The target was a DUF2218 domain-containing protein from Actinomycetes.

Target sequence: MTVLTSRADVPTEAPARYAKQLLSHLGRRTTWTTDGDTSSAEIAGGTGRVAVGDGVLTLVAEASDAETLGRVQHVLGSHLERFGQRSELTVTWTGDVAPGPTPPARGEHRRPAEHG

Starting minibinder sequence: ESEELSEEDEEMLRELAEDIVEGNGGNPEEVIKEVNHYREIYMSDAIDPEDYRYYEKRIRRLEKIVMRILKERLQ

Co-folded model of the target and the binder:
């Protein structure tokens, strides 16, 4: 059984601020478990982690397949970029990065906004 | 059914409010812009009424705390 993993180190002067925003916002649908400076939760079928460092916020995505990994990356990354838009935060994933929009060409999970 | 935030949520929101104010140098216009930006994100992500209540409760609390901190700094 292989676990895919990806990481993004986001330089910021306010890593704790954005971590609190992510945890607060995403906490509606998942429970975060915090151990030290790292918080972890199940996200989109995989695992998301948020680690507060000195001048950097680290996001980690883990999943058993590439499609799930991409969903975790999207949830964490898109929310952080939206919260930090005024500071122009950019999330760049390394490691087992999901291929661009091609595998989520079904980006329908995002596009359709889900009809009821 | 809790209409009130947990003590953990309250503490996190207070710490967040302090971070927002400090990160904007206590500038009320910039603080308000950032909080309004967060409100837009929260409201756009709400899908059902329970989501809406969850996000609205938190953003309203955050707004109250930042306004209190700004008043203390500007006295």
């Amino acid at each position: 059984m292989t676990v895919l993993t990806s990481r993004a180190d986001v330089p910021t002067e306010a890593p704790a601020r954005y971590a609190k925003q992510l945890l607060s916002h995403l906490g509606r649908r998942t429970t975060w478990t915090t151990d030290g400076d790292t918080s972890s939760a199940e996200i989109a079928g995989g695992t998301g982690r948020v680690a507060v460092g000195d001048g950097v916020l680290t996001l980690v995505a883990e999943a058993s397949d590439a499609e799930t990994l991409g969903r975790v990356q999207h949830v964490l990354g898109s929310h952080l970029e939206r919260f930090g838009q005024r500071s122009e935060l950019t999330v760049t994933w390394t490691g087992d990065v999901a291929p661009g929009p091609t595998p989520p060409a079904r980006g329908e999970h995002r596009r359709p906004a889900e009809h009821g | 059914e809790s209409e009130e935030l947990s003590e953990e949520d309250e503490e996190m929101l207070r710490e967040l409010a302090e971070d927002i104010v400090e990160g904007n140098g206590g500038n009320p216009e910039e603080v308000i812009k950032e909080v309004n930006h967060y409100r837009e994100i929260y409201m756009s992500d709400a899908i059902d009424p329970e989501d809406y209540r969850y996000y609205e409760k938190r953003i309203r609390r955050l707004e109250k705390i930042v306004m209190r901190i700004l008043k203390e700094r500007l006295q």

All structures and outcomes described here were computed, and none was measured by experiment.

## Trial 1

The first mutation was aspartate 45 to tyrosine, in binder helix 2. The starting design, serving as parent, had no reliable pose, so its contacts were unknown. The variant's predicted interaction lost strength against the parent. Its pose was also uncertain, leaving lost charge and added bulk as possible causes.

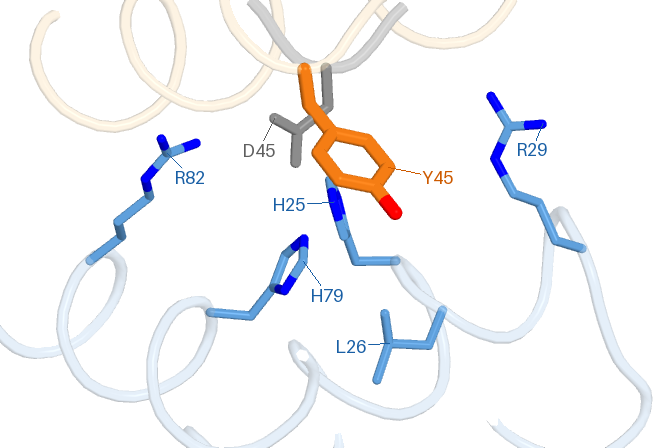
Aspartate 45 to tyrosine, with the old side chain gray, the new one orange, and target residues including His25, His79 and Arg82 blue. In every panel, a dashed line is a polar contact in that particular model; only those that persist from model to model count as bonds in the text.

## Trial 2

Leucine 16 to isoleucine in helix 1 was paired with tyrosine 54 to arginine in helix 3, both at sites with unknown contacts. Together they appeared to have almost no effect on predicted binding. The pose stayed unresolved, and the parent was kept.

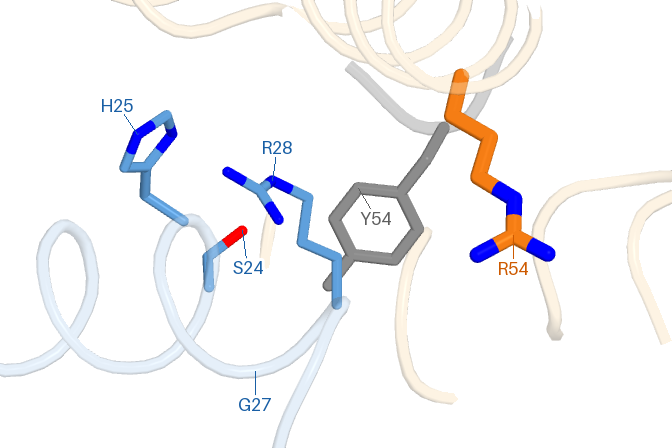
Tyrosine 54 to arginine, with target Ser24, His25, Gly27 and Arg28.

## Trial 3

Aspartate 45 to asparagine came with tyrosine 55 to tryptophan in helix 3. Neither old residue had an assignable partner. The pair was predicted to make a looser binder than the parent. No dependable pose emerged to show whether the missing charge or the larger ring mattered.

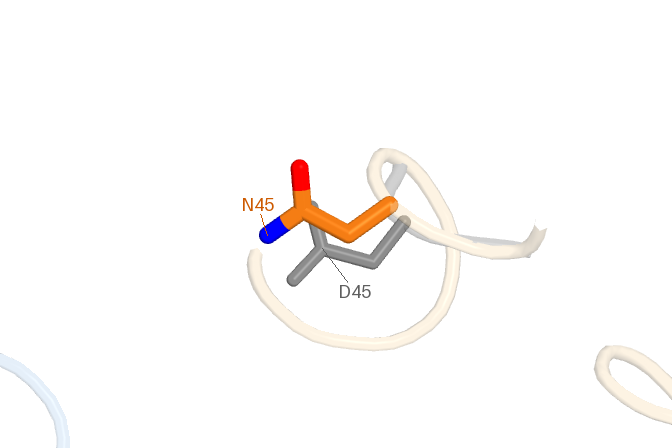
Aspartate 45 to asparagine, with the old binder laid onto the new pose and no target residue close enough to draw.

## Trial 4

Methionine 12 to phenylalanine altered a helix 1 residue whose contacts were undetermined. The modelled interaction kept roughly the strength of the parent, which was retained. One hydrophobic side chain may have substituted for another, though the placement remained too doubtful to tell.

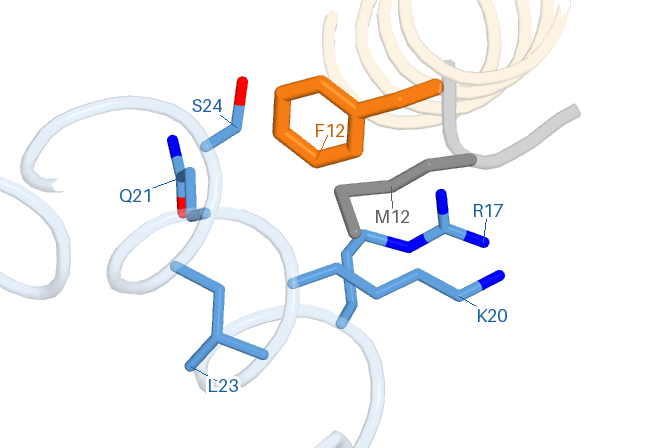
Methionine 12 to phenylalanine, with target residues including Lys20, Leu23 and Ser24.

## Trial 5

Glutamate 30 to aspartate and aspartate 45 to alanine shortened helix 2 side chains with no established partners. The mutations appeared to impair predicted binding. The pose was again unreliable. Losing the acid at position 45 was a plausible cause, but could not be separated from the change at 30.

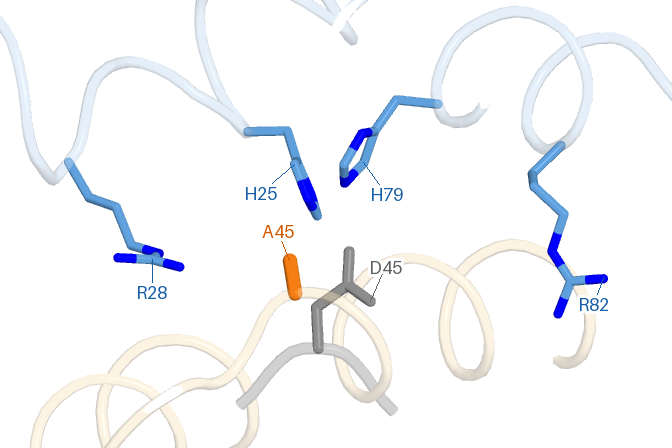
Aspartate 45 to alanine, with target His25, Arg28, His79 and Arg82.

## Trial 6

Leucine 13 to asparagine was tried in helix 1, with the leucine's contacts unknown. The result was expected to be a looser binder than the parent. No trustworthy interface explained this, although asparagine is polar and a poor helix former, and may have unsettled the binder's own fold.

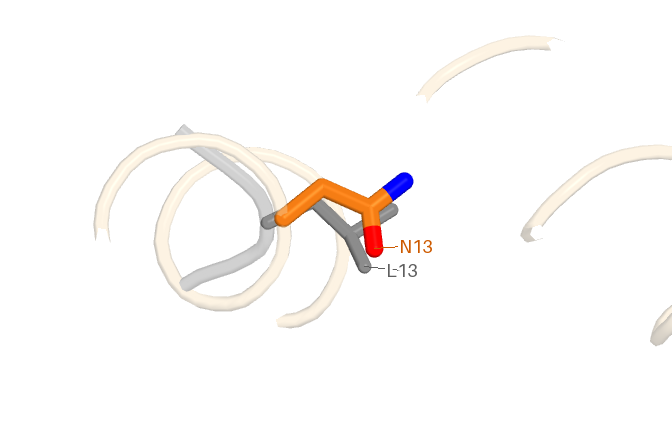
Leucine 13 to asparagine, with the old binder overlaid on the new pose and no target residue within drawing range.

## Trial 7

Aspartate 45 to phenylalanine returned to helix 2, where the acid's partners were still unidentified. The computed interaction lost strength against the parent, again without a settled pose. As with tyrosine, a neutral aromatic ring seemed a poor replacement for a small carboxylate.

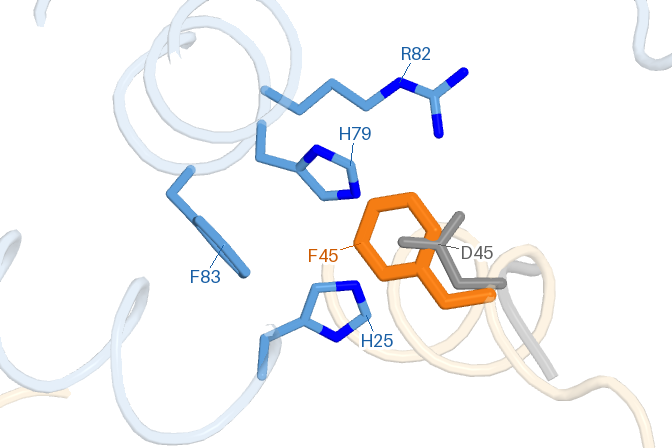
Aspartate 45 to phenylalanine, with target His25, His79, Arg82 and Phe83.

## Trial 8

Serine 44 to arginine in helix 2 accompanied aspartate 51 to glutamine in helix 3, neither with known contacts. The pair appeared to impair modelled binding and yielded no reliable pose. Both mutations made the binder less negative, which may have been unfavorable near the target's arginines.

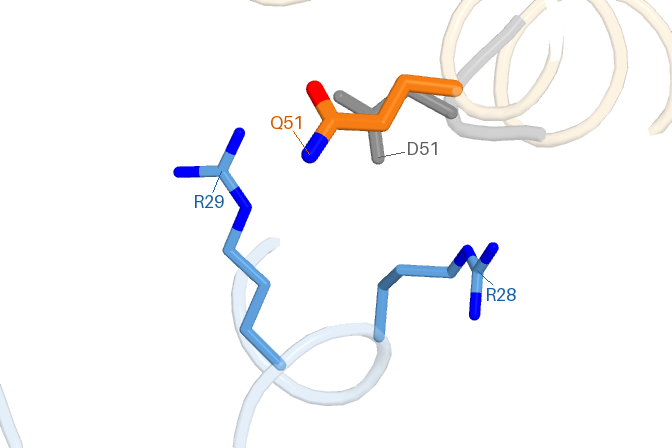
Aspartate 51 to glutamine, with target Arg28 and Arg29.

## Trial 9

Aspartate 48 to tryptophan changed the loop between helices 2 and 3, whose contacts were unresolved. By prediction, it likely made the binder looser than the parent. With the pose still uncertain, lost charge and a crowded loop were only conjectures.

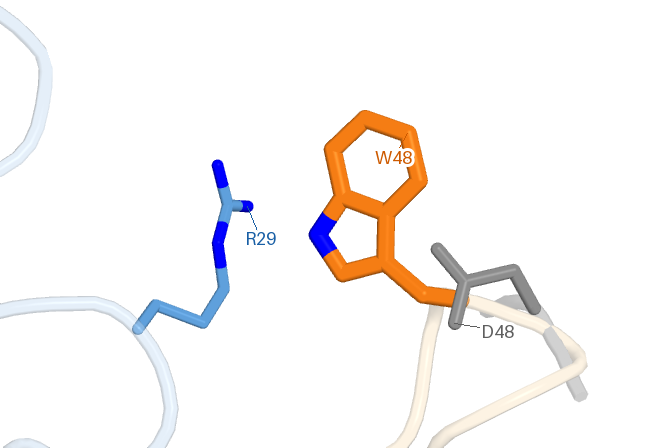
Aspartate 48 to tryptophan near target Arg29, with the old binder laid onto the new pose.

## Trial 10

Glutamate 15 to glutamine in helix 1 was combined with aspartate 45 to glutamate, both without known partners. The predicted interaction kept about the strength of the parent, which stayed in place. No firm pose appeared. Still, this was the only variant at position 45 to keep the acid and the only one to hold level, suggesting that the charge mattered.

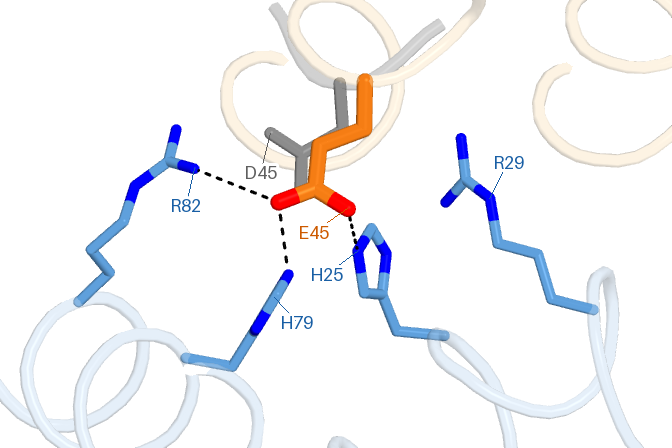
Aspartate 45 to glutamate, with target His25, Arg29, His79 and Arg82.

## Trial 11

Glutamate 3 to tyrosine in the N-terminal loop came with isoleucine 20 to leucine in helix 1. Neither old residue could be placed against the target. The pair appeared to improve predicted binding, and the variant became the parent.

A credible pose now emerged, with binder Leu20 resting against target Arg17 and binder Tyr3 making no consistent contact. Leucine may have fitted the arginine's aliphatic stem or steadied the helix, but neither mutation was tested alone.

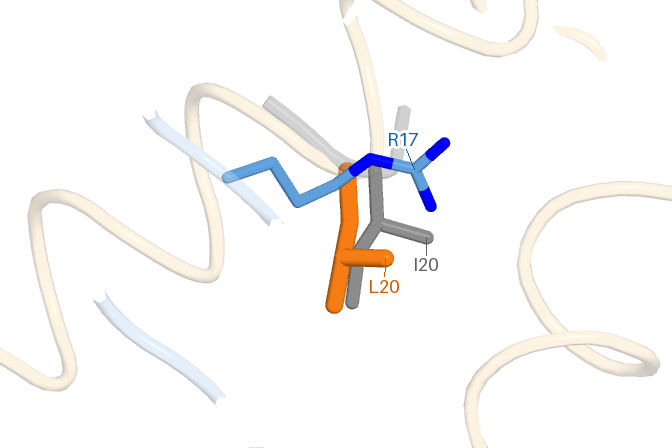
Isoleucine 20 to leucine, with target Arg17.

## Trial 12

The mutations were serine 44 to methionine and tyrosine 55 to phenylalanine. In the parent, the serine hydrogen-bonded to target Arg82 and the tyrosine lay against target His25 and Arg28. The pair was predicted to make a looser binder.

Binder Phe55 kept the ring's packing, but Met44 only grazed target Arg82. Binder Glu50 gained a salt bridge to target Arg28, while binder Glu34 and Tyr38 lost their polar links to target Arg17. The lost polar contacts may have outweighed the gain.

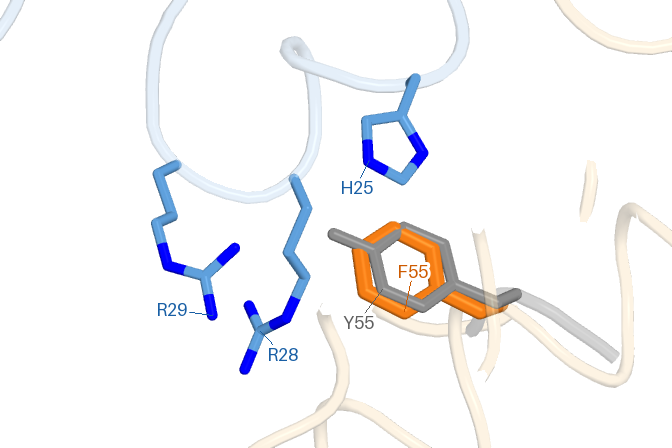
Tyrosine 55 to phenylalanine, with target His25, Arg28 and Arg29.

## Trial 13

Aspartate 19 to isoleucine in helix 1 was paired with tyrosine 54 to lysine. The aspartate touched target Arg17 and formed a salt bridge with target Lys20. The tyrosine leaned on target Arg28 and hydrogen-bonded to its backbone. The computed interaction lost a great deal of strength against the parent.

The binder could no longer be placed reliably. Removing an acid beside one basic patch and adding a lysine beside another probably spoiled the charge match, though each mutation's share was unknown.

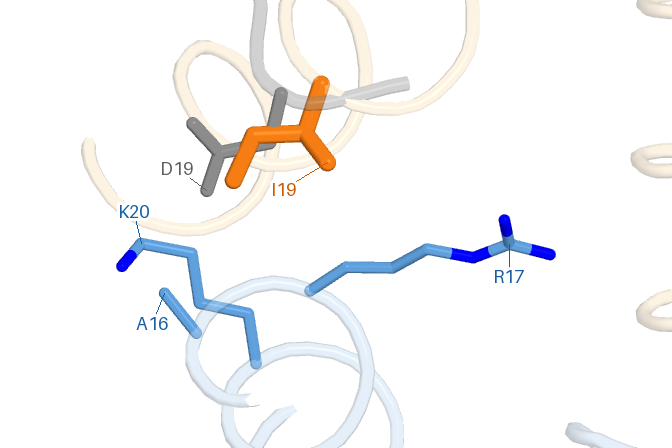
Aspartate 19 to isoleucine, with target Ala16, Arg17 and Lys20.

## Trial 14

Isoleucine 47 to leucine changed a loop residue that had no persistent contact with the target. It appeared to impair predicted binding. Leu47 made no lasting contact either, but binder Tyr38 lost its hydrogen bond to target Arg17. Local contacts did not explain the result, which may have reflected a shift in the binder's own packing.

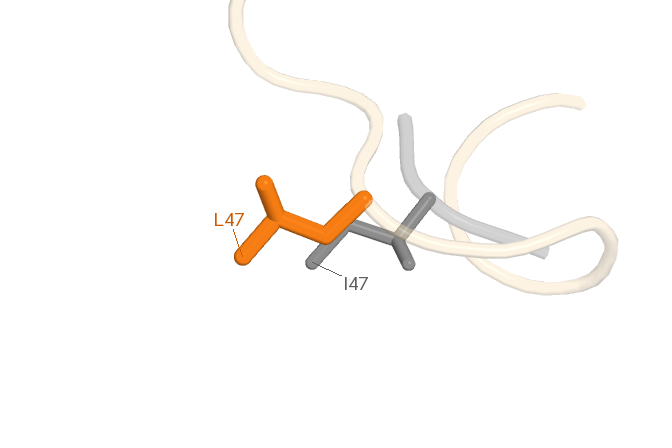
Isoleucine 47 to leucine, with no target residue near enough to show.

## Trial 15

Leucine 16 to tyrosine came with glutamate 50 to lysine in helix 3. The leucine packed against target Arg17, and the glutamate just brushed target Arg28. The variant was expected to be a looser binder than the parent. Its pose became uncertain. The ring may have been too large for the site, or the lysine may have been repelled by target Arg28.

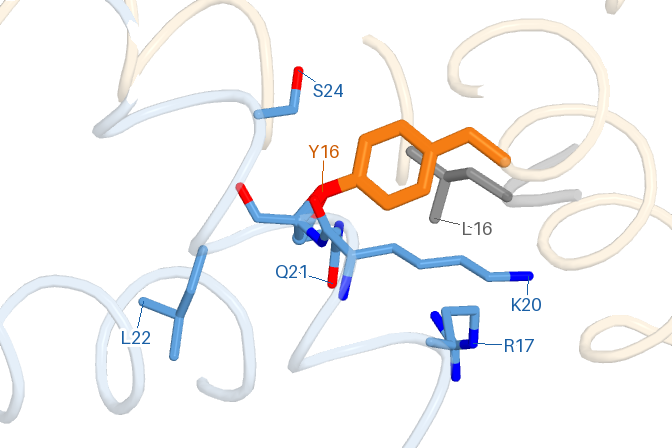
Leucine 16 to tyrosine, with target residues including Arg17, Lys20 and Gln21.

## Trial 16

Glycine 23 to glutamate in helix 1 was combined with tyrosine 42 to alanine in helix 2. The glycine had no regular partner, whereas the tyrosine hydrogen-bonded to target Gln21 and sat against target His25 and Phe83. The predicted interaction gained greatly in strength over the parent, and both mutations were carried forward.

Binder Glu23 formed a salt bridge with target Arg17, and binder Ala42 scarcely reached target His25. Binder Glu34 and His37 now lay against target Arg86, while binder Tyr38 exchanged its hydrogen bond to target Arg17 for packing against target His25. The new acid plausibly anchored helix 1 while the smaller residue let helix 2 settle differently, but the effects were not isolated.

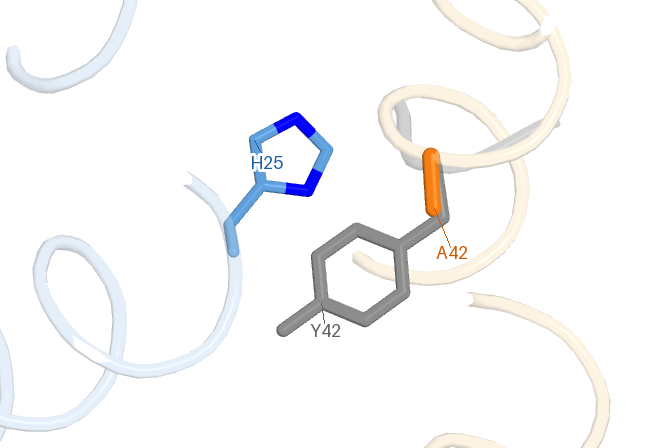
Tyrosine 42 to alanine near target His25, with the old binder superimposed on the new pose.

## Trial 17

Aspartate 51 to glutamate lengthened a helix 3 acid that formed salt bridges with target Arg28 and Arg29. It appeared to impair modelled binding severely.

Binder Glu51 bridged only to target Arg29. Binder Asp48 also lost its bridge to target Arg28, and hydrogen bonds vanished from the binder's Ile41 backbone to target Arg82 and from binder Tyr54 to the target's Ser24 backbone. Since the charge was unchanged, the extra methylene probably displaced a closely fitted network.

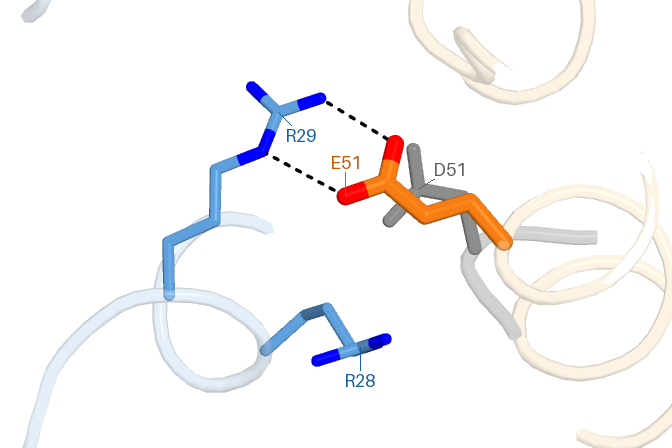
Aspartate 51 to glutamate, with target Arg28 and Arg29.

## Trial 18

Leucine 16 to isoleucine reshaped a side chain that touched target Arg17, Lys20 and Gln21. It was predicted to make a tighter binder than the parent, and was kept.

Binder Ile16 stayed against target Lys20 and Gln21 but left Arg17, and binder Glu15 gained a salt bridge to target Lys20. Binder Glu34 lost its bridge to target Arg17, and binder Tyr38 came off target His25. The different branching may have seated helix 1 better. The same mutation had brought no gain in trial 2, perhaps because of its companion mutation or the earlier parent.

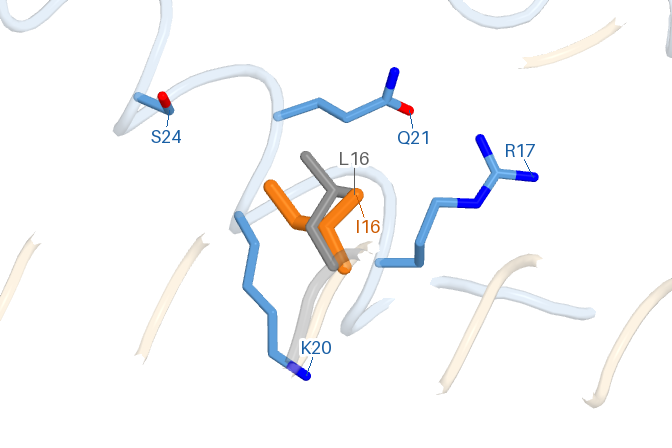
Leucine 16 to isoleucine, with target Arg17, Lys20, Gln21 and Ser24.

## The final design

The best design came from trial 18 and was predicted to bind far better than the start, with a confidently modelled interface. It carried Tyr3, Ile16, Leu20, Glu23 and Ala42.

Final sequence: ESYELSEEDEEMLREIAEDLVEENGGNPEEVIKEVNHYREIAMSDAIDPEDYRYYEKRIRRLEKIVMRILKERLQ

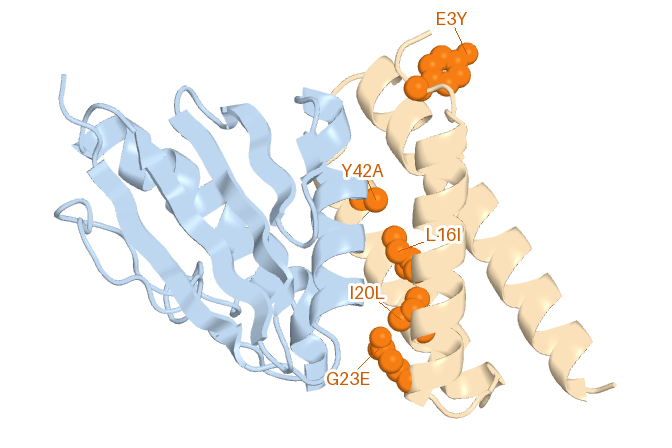
The whole final complex, with the target pale blue, the binder pale orange, and side chains that differ from the start as orange spheres.

## What the predictions favored

The predictions favored an acidic binder face matched to the target's basic side chains. On binder helix 1, this meant Glu15 and Asp19 paired with target Lys20, and Glu23 with target Arg17. Medium-sized hydrophobic residues, the binder's Met12, Ile16 and Leu20, packed along the same target helix.

On helix 2, binder Glu30 and Glu34 paired with target Arg86, while binder His37, Tyr38 and Ile41 covered the surface around target Arg82, Phe83 and Arg86. A small residue at 42 was favored in combination with Glu23. Binder Ser44 hydrogen-bonded to target Arg82, and binder Asp45 engaged target His25, His79 and Arg82, consistent with the preference for an acid there.

Target Arg28 drew salt bridges from binder Asp48, Glu50 and Asp51, and packing from the rings of binder Tyr54 and Tyr55. Length mattered as well as charge, with aspartate strongly preferred over glutamate at 51.

Single mutations in the binder argued against aromatic residues at 45 or 48, asparagine at 13 and leucine at 47. Paired mutations argued, less certainly, against positive charge at 44, 50 or 54, methionine at 44, tyrosine at 16 and loss of the acid at 19.